The target is a bacterial DUF3224 domain-containing protein: MQNDETQTQPKKAEYMFQRATGTFEVTITPQAEPDDASGVTLGRMRLAKQFHGDLAAVGQGEMLTAITTVTGSAGYVAIERVTGTLHGRRGSFVFQHSAISNRGDQQLSITVVPDSGTEQLAGLAGAFSLKIVDGKHFYTFDYSLPE

The starting design is a 74-residue minibinder: MTPSEEIAELEADMRERLREAGPDSEEIEGTLRYVRPLARDIRERVEDEEEAVDELRSAYERRLEAFLSFLRMA

Predicted structure:
Amino acid sequence: MQNDETQTQPKKAEYMFQRATGTFEVTITPQAEPDDASGVTLGRMRLAKQFHGDLAAVGQGEMLTAITTVTGSAGYVAIERVTGTLHGRRGSFVFQHSAISNRGDQQLSITVVPDSGTEQLAGLAGAFSLKIVDGKHFYTFDYSLPE
Amino acid sequence: MTPSEEIAELEADMRERLREAGPDSEEIEGTLRYVRPLARDIRERVEDEEEAVDELRSAYERRLEAFLSFLRMA
Repeated sequence: MQNDETQTQPKKAEYMFQRATGTFEVTITPQAEPDDASGVTLGRMRLAKQFHGDLAAVGQGEMLTAITTVTGSAGYVAIERVTGTLHGRRGSFVFQHSAISNRGDQQLSITVVPDSGTEQLAGLAGAFSLKIVDGKHFYTFDYSLPE
Repeated sequence: MTPSEEIAELEADMRERLREAGPDSEEIEGTLRYVRPLARDIRERVEDEEEAVDELRSAYERRLEAFLSFLRMA
């Protein structure tokens, strides 16, 4: 009697949730002449990352920035394509960043663009966070994949 | 001290602080290219040399802080 093998249950929105961790290096490189008006500067920068650990991948993207007349008050948005493996699953996906610093108080959101996952990462969703310890970027990526 | 002398000191300070934060030479020089048009504008617009120097220091510091903040958040 082995009826626990009869997996005829519908694929009712089943998701696997996992946490990936590791480190990354990041470079940002200004791309164009800044657009300054009354001390508020708009800019564009290239974003490049090398991820290590559970996410073994490269990131490449674009940043649009605003720098204000108040020290510590600035913001950016970005779109970053990540290509490589996540817990051994190969593919690519896109992070969207939204970030502000309000006189040094930072708020950062980095999430997966819906349906941007390819190959073994199709259906990927999640949120990415980071912290800096001794000049190194450590990440936590809380993600889901459909079963 | 003149605005031109202050710019040289500010660029040297920015290079060192960026290098310590991790950026390589291309990132550093790209960042300086970002700031130099602003420095030129201040030097041409602000006649009083002490006032121009103060504006330059503030402008460089804001750009450095912003870049370091982007680097930390990205």

The site consists mostly of β-strands and their adjoining loops. Helix 3 of the binder lies across a largely hydrophobic surface that includes target I28, M45, I67, Y76 and L108, while helix 2 runs along the stretch from target T27 to P34. All structures and changes in binding described here are computed, and none is confirmed by measurement. Each step mutates the best design so far, called the reference, and is compared with it.

Step 1 is R72→N + M73→L. Binder R72 rests on target I132, and binder M73 reaches target Y76, A99, I100, Q106 and L108. The predicted outcome is a loss of affinity. Asparagine keeps the I132 contact, but leucine no longer packs against target Y76, A99 or I100. Its shorter reach is the likelier cause, although the mutations are not tested separately.

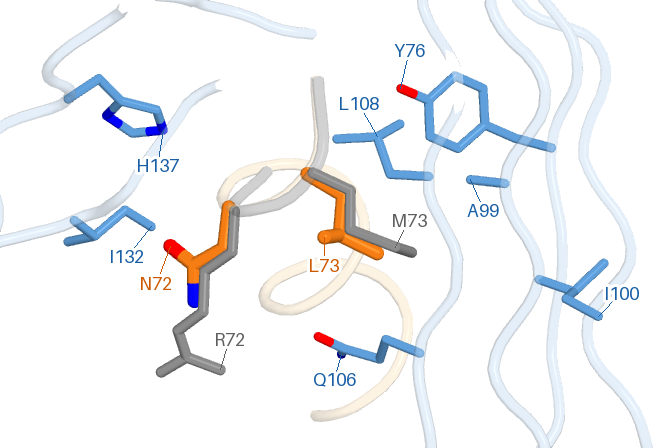
R72→N + M73→L near target Y76, A99, L108 and I132, with old side chains gray, new ones orange and target residues blue. The close-ups each come from a single predicted structure, whose polar contacts are dashed; the text goes by what most predictions agree on, which may be fewer bonds.

Step 2, R43→V, alters a helix 2 residue that has no lasting contact with the target. Per the model, it probably boosts affinity, and it enters the reference. Valine makes no steady contact either, so direct interactions do not explain the gain.

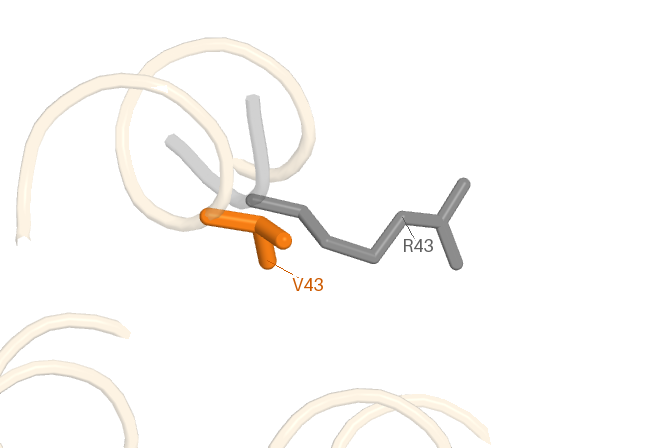
R43→V, with no target residue close enough to draw.

Step 3, F67→V, replaces a ring lying against target I28 and M45. Computationally, the mutant binds less well than the reference. Valine only grazes those residues, which suggests that it is too small to cover this hydrophobic patch.

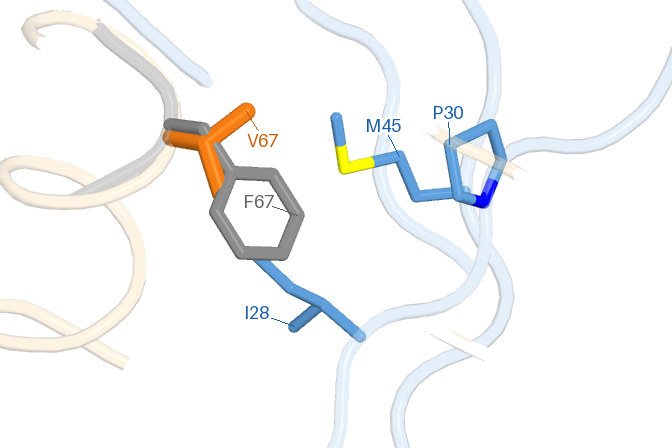
F67→V beside target I28, P30 and M45.

Step 4 is P37→H, at a proline that brushes target E33. With this mutation, predicted affinity holds, and the reference stays, as it does after any tie. Histidine leans on target P34, a contact that apparently adds little.

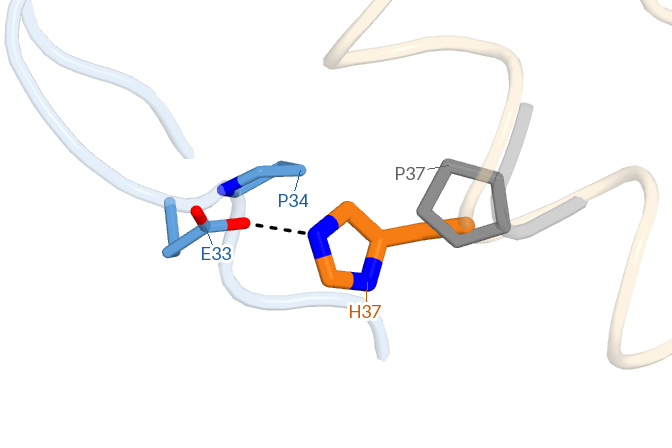
P37→H beside target E33 and P34.

Step 5, R62→L, changes a residue lying along the target loop at T69, V70 and T71. The prediction is a gain of affinity, and the mutation is carried forward. Leucine touches the same residues, so the benefit may come from shedding a long, flexible, charged side chain beside an uncharged loop.

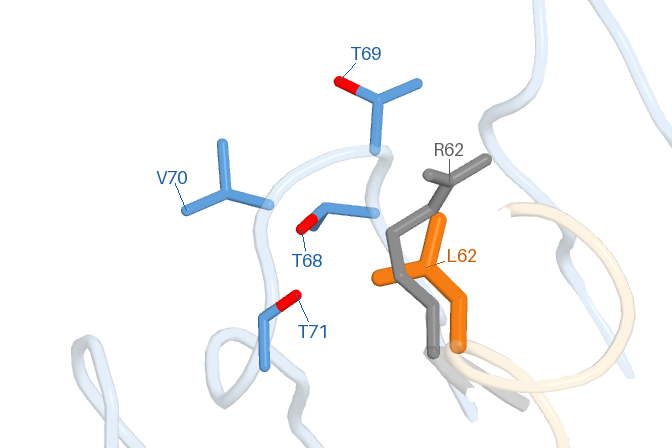
R62→L at the target loop from T68 to T71.

Step 6 is L38→R, where the leucine just reaches target D36. Per the model, affinity probably does not change. Arginine only skims target D36 and G39, and no salt bridge forms despite the opposite charges.

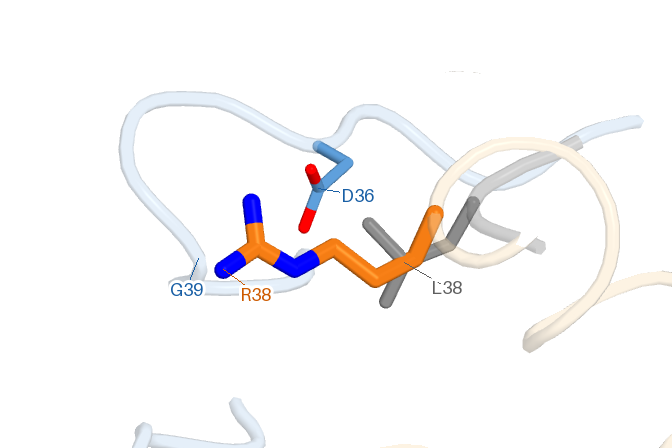
L38→R near target D36 and G39.

Step 7, M73→R, replaces a methionine that contacts target Y76, A99, Q106 and L108. Computationally, this binder compares unfavorably with the reference. Arginine hydrogen-bonds to target Q106 and touches L108 and I132, but the packing against Y76 and A99 is gone, as is the backbone hydrogen bond to Y76. A charged tip seems poorly suited to this mostly nonpolar pocket.

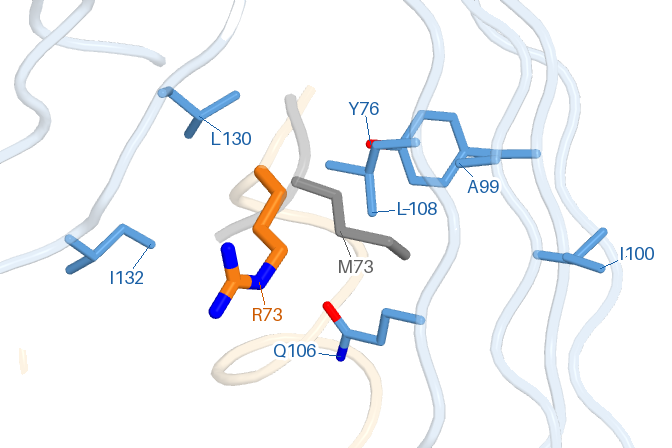
M73→R among target Y76, A99, Q106, L108 and I132.

Step 8 is E65→P + A66→T. Binder E65 has no steady partner, while binder A66 sits against target I67. With both mutations in place, predicted affinity falls. The binder shifts on the target, and the threonine meets target T71 instead. Proline may distort helix 3, or the branched threonine may not fit where alanine does.

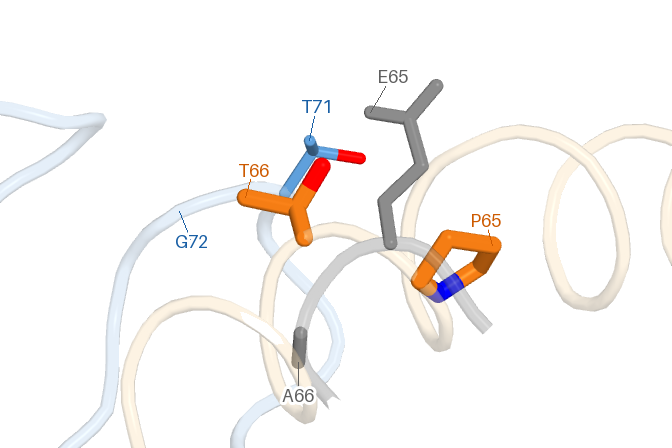
E65→P + A66→T near target T71 and G72, with the old binder laid onto the new pose.

Step 9 is E27→L + R63→F. Binder E27 touches target T27 and I28 and hydrogen-bonds to the I28 backbone. Binder R63 forms a salt bridge with target D36, hydrogen-bonds to G39 and T41, and rests on I67. The predicted outcome is no change in affinity. Leucine now meets target T29, and phenylalanine keeps only target I67. Either the lost polar bonds are worth little, as is common near solvent, or new packing along helix 2 offsets them.

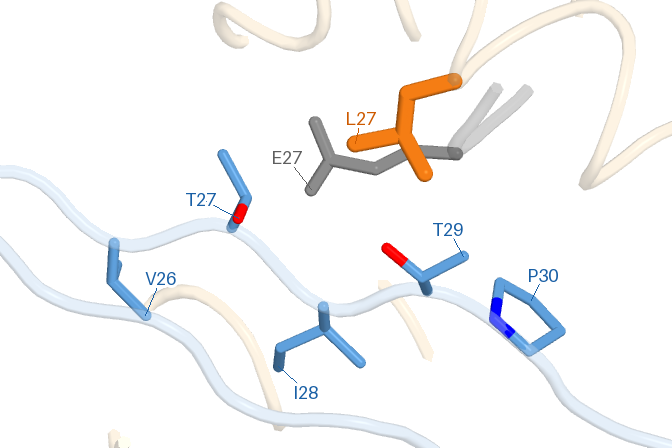
E27→L along target V26 to P30.

Step 10, E65→D + M73→F, changes the unengaged glutamate and the pocket methionine. Per the model, the pair probably lowers affinity. Aspartate scarcely reaches target T71 and G72. Phenylalanine keeps the backbone hydrogen bond but loses the packing against target Y76 and A99, perhaps because a rigid ring cannot follow methionine's path.

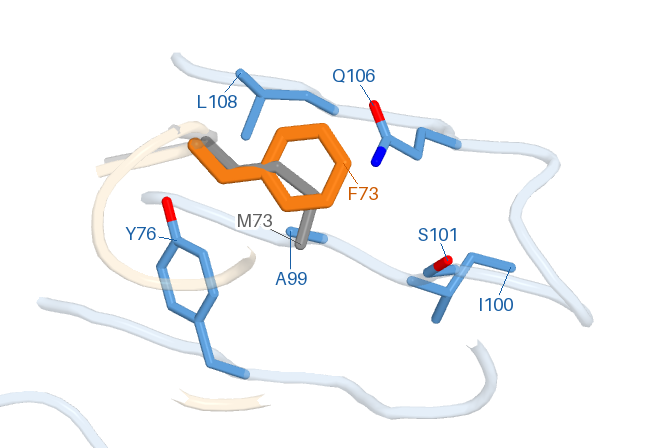
M73→F among target Y76, A99, Q106 and L108.

Step 11, L62→R + M73→W, alters the leucine on target T69, V70 and T71 together with the pocket methionine. Computationally, the mutant binds far less well than the reference. Arginine misses target T71. Tryptophan retains target Y76 and A99, adds I100 and S101, and hydrogen-bonds to Q106, but leaves L108. Undoing step 5 probably accounts for part of the drop, and the bulky ring may add to it.

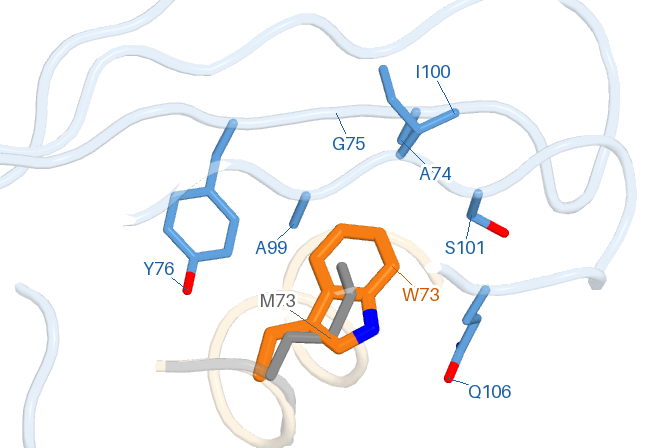
M73→W among target Y76, A99, I100, S101 and Q106.

Step 12, L62→S, changes the same loop-facing leucine alone. With serine in place, predicted affinity holds. A hydrogen bond to the backbone of target T68 replaces the packing. Since a small polar residue does about as well as leucine, step 5 likely owes more to removing arginine than to adding hydrophobicity.

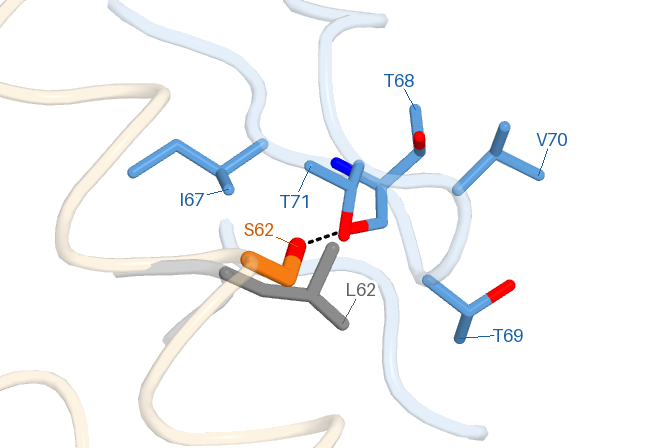
L62→S beside target I67 to T71.

Step 13, F67→W, enlarges the ring that now covers target I28, P30 and M45. The prediction is a loss of affinity. Tryptophan touches the same residues, but binder F70 loses target M45, and helix 2 loses contacts with target T29 and R44. The extra bulk appears to displace its neighbors.

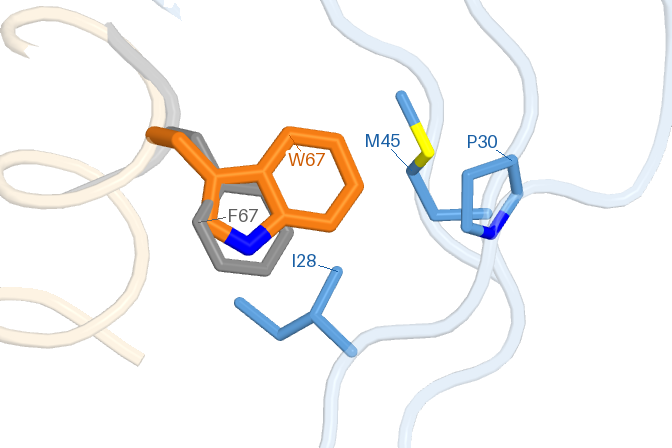
F67→W beside target I28, P30 and M45.

Step 14, L38→I, returns to the leucine at the fringe of target D36. Per the model, it probably leaves affinity unaltered. Isoleucine gains target P34, but packing lost elsewhere, against target I28, P30 and I67, may cancel the benefit.

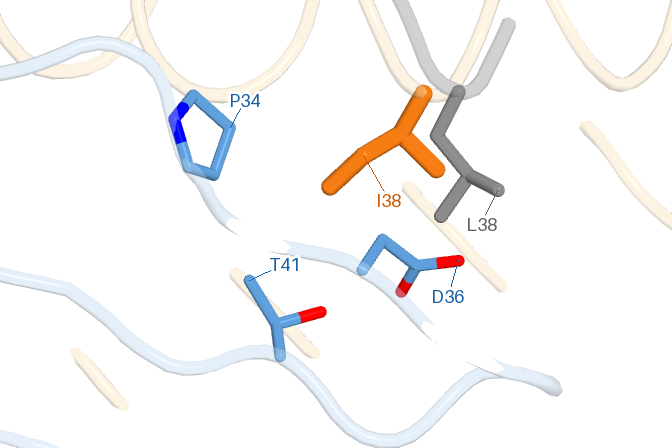
L38→I near target P34, D36 and T41.

Step 15 is T31→A + A74→R. Binder T31 lightly touches target P30, and the binder's terminal A74 hydrogen-bonds through its backbone to target K49. Computationally, this binder compares very unfavorably with the reference. Position 31 keeps its light contact, but the arginine lies on target V26 and I28, and its backbone bonds to target H137 instead of K49. Binder L71 loses its own bond to target H137, and binder M73 loses target A99. This rearranged terminus is the likelier cause, though neither mutation is isolated.

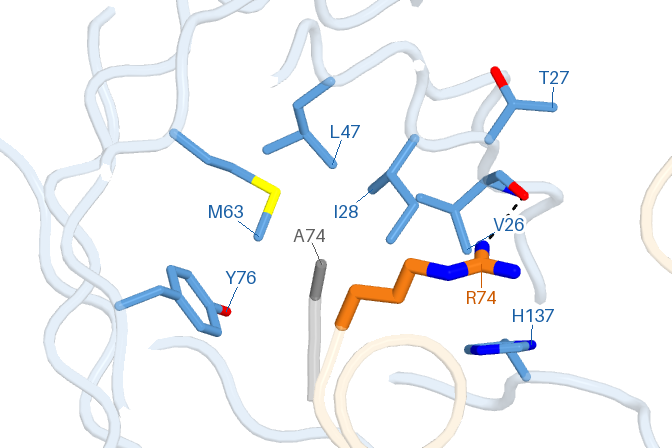
A74→R near target V26, I28, Y76 and H137.

Step 16 is Y34→M + L38→K. Binder Y34 contacts target P30, P34, G43 and M45 and hydrogen-bonds to the R44 backbone, while binder L38 grazes target D36. With both mutations in place, predicted affinity rises, and the pair joins the reference. Methionine keeps target P30 and P34. Lysine takes over from binder R63 the salt bridge to target D36 and the hydrogen bond to the G39 backbone, and binder E26 gains a salt bridge to target R46. Better-placed charges may explain the gain, but neither mutation can be credited alone.

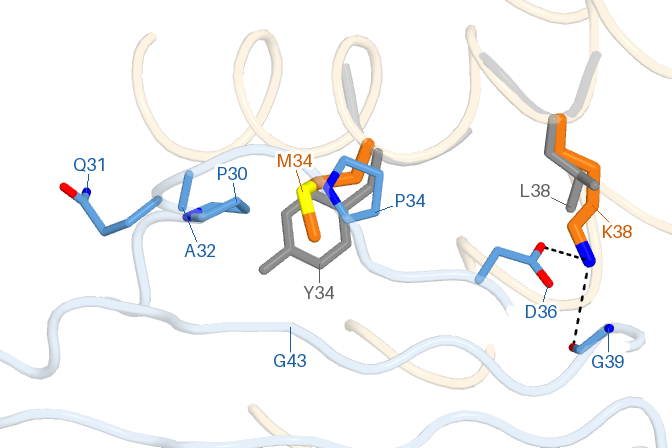
Y34→M + L38→K near target P30, P34, D36 and G39.

Step 17, E65→A + M73→F, replaces the unengaged glutamate and the methionine on target Y76, A99, Q106 and L108. The predicted outcome is a loss of affinity. Alanine finds no steady partner, the salt bridge to target R46 disappears, and phenylalanine again fails to pack against target Y76 and A99. The parallel with step 10 points to the ring, although both steps also remove binder E65.

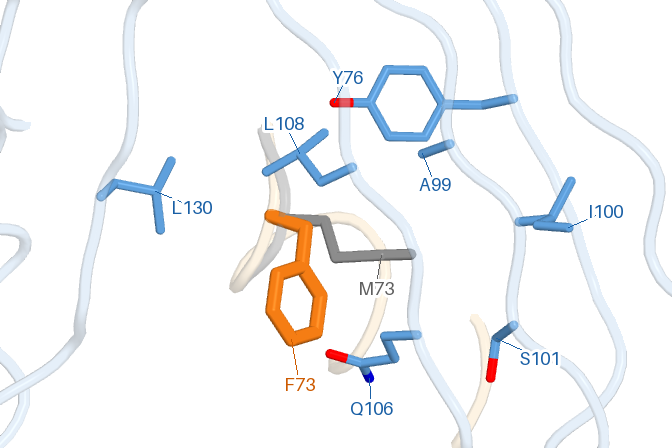
M73→F among target Y76, A99, Q106, L108 and L130.

The best design carries Y34→M + L38→K + R43→V + R62→L and is predicted to bind far better than the start, with a confidently modelled interface. Its sequence is: MTPSEEIAELEADMRERLREAGPDSEEIEGTLRMVRPKARDIVERVEDEEEAVDELRSAYELRLEAFLSFLRMA

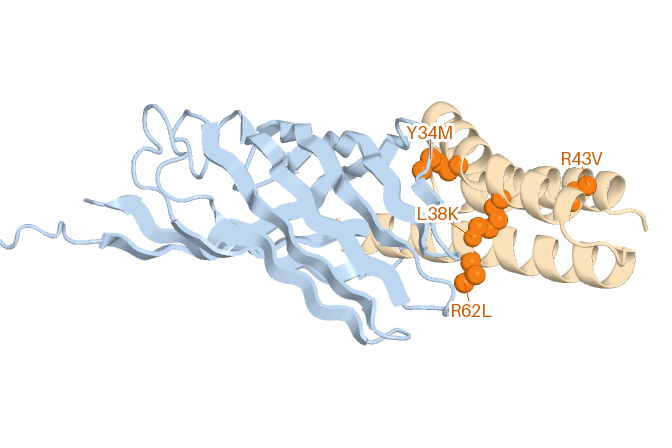
The final complex, with the target pale blue, the binder pale orange and side chains that differ from the start as orange spheres.

The predictions favor a binder that anchors the end of helix 3 with closely fitted hydrophobic side chains. Position 73 does best with flexible methionine, the only residue tried that packs against target Y76, A99 and L108 together. Position 67 prefers phenylalanine to both smaller valine and larger tryptophan. Binder F70 and L71, never varied, complete this nonpolar face. Alanines at 66 and 74 are best kept and proline at 65 avoided, though that evidence comes from paired mutations.

Around this core, the models favor leucine or serine over arginine at binder position 62, and valine over arginine at 43. On helix 2 they favor methionine at 34 against the target's prolines, combined with lysine at 38 reaching target D36. Above all, they disfavor gaining new contacts at the expense of the fit of helix 3.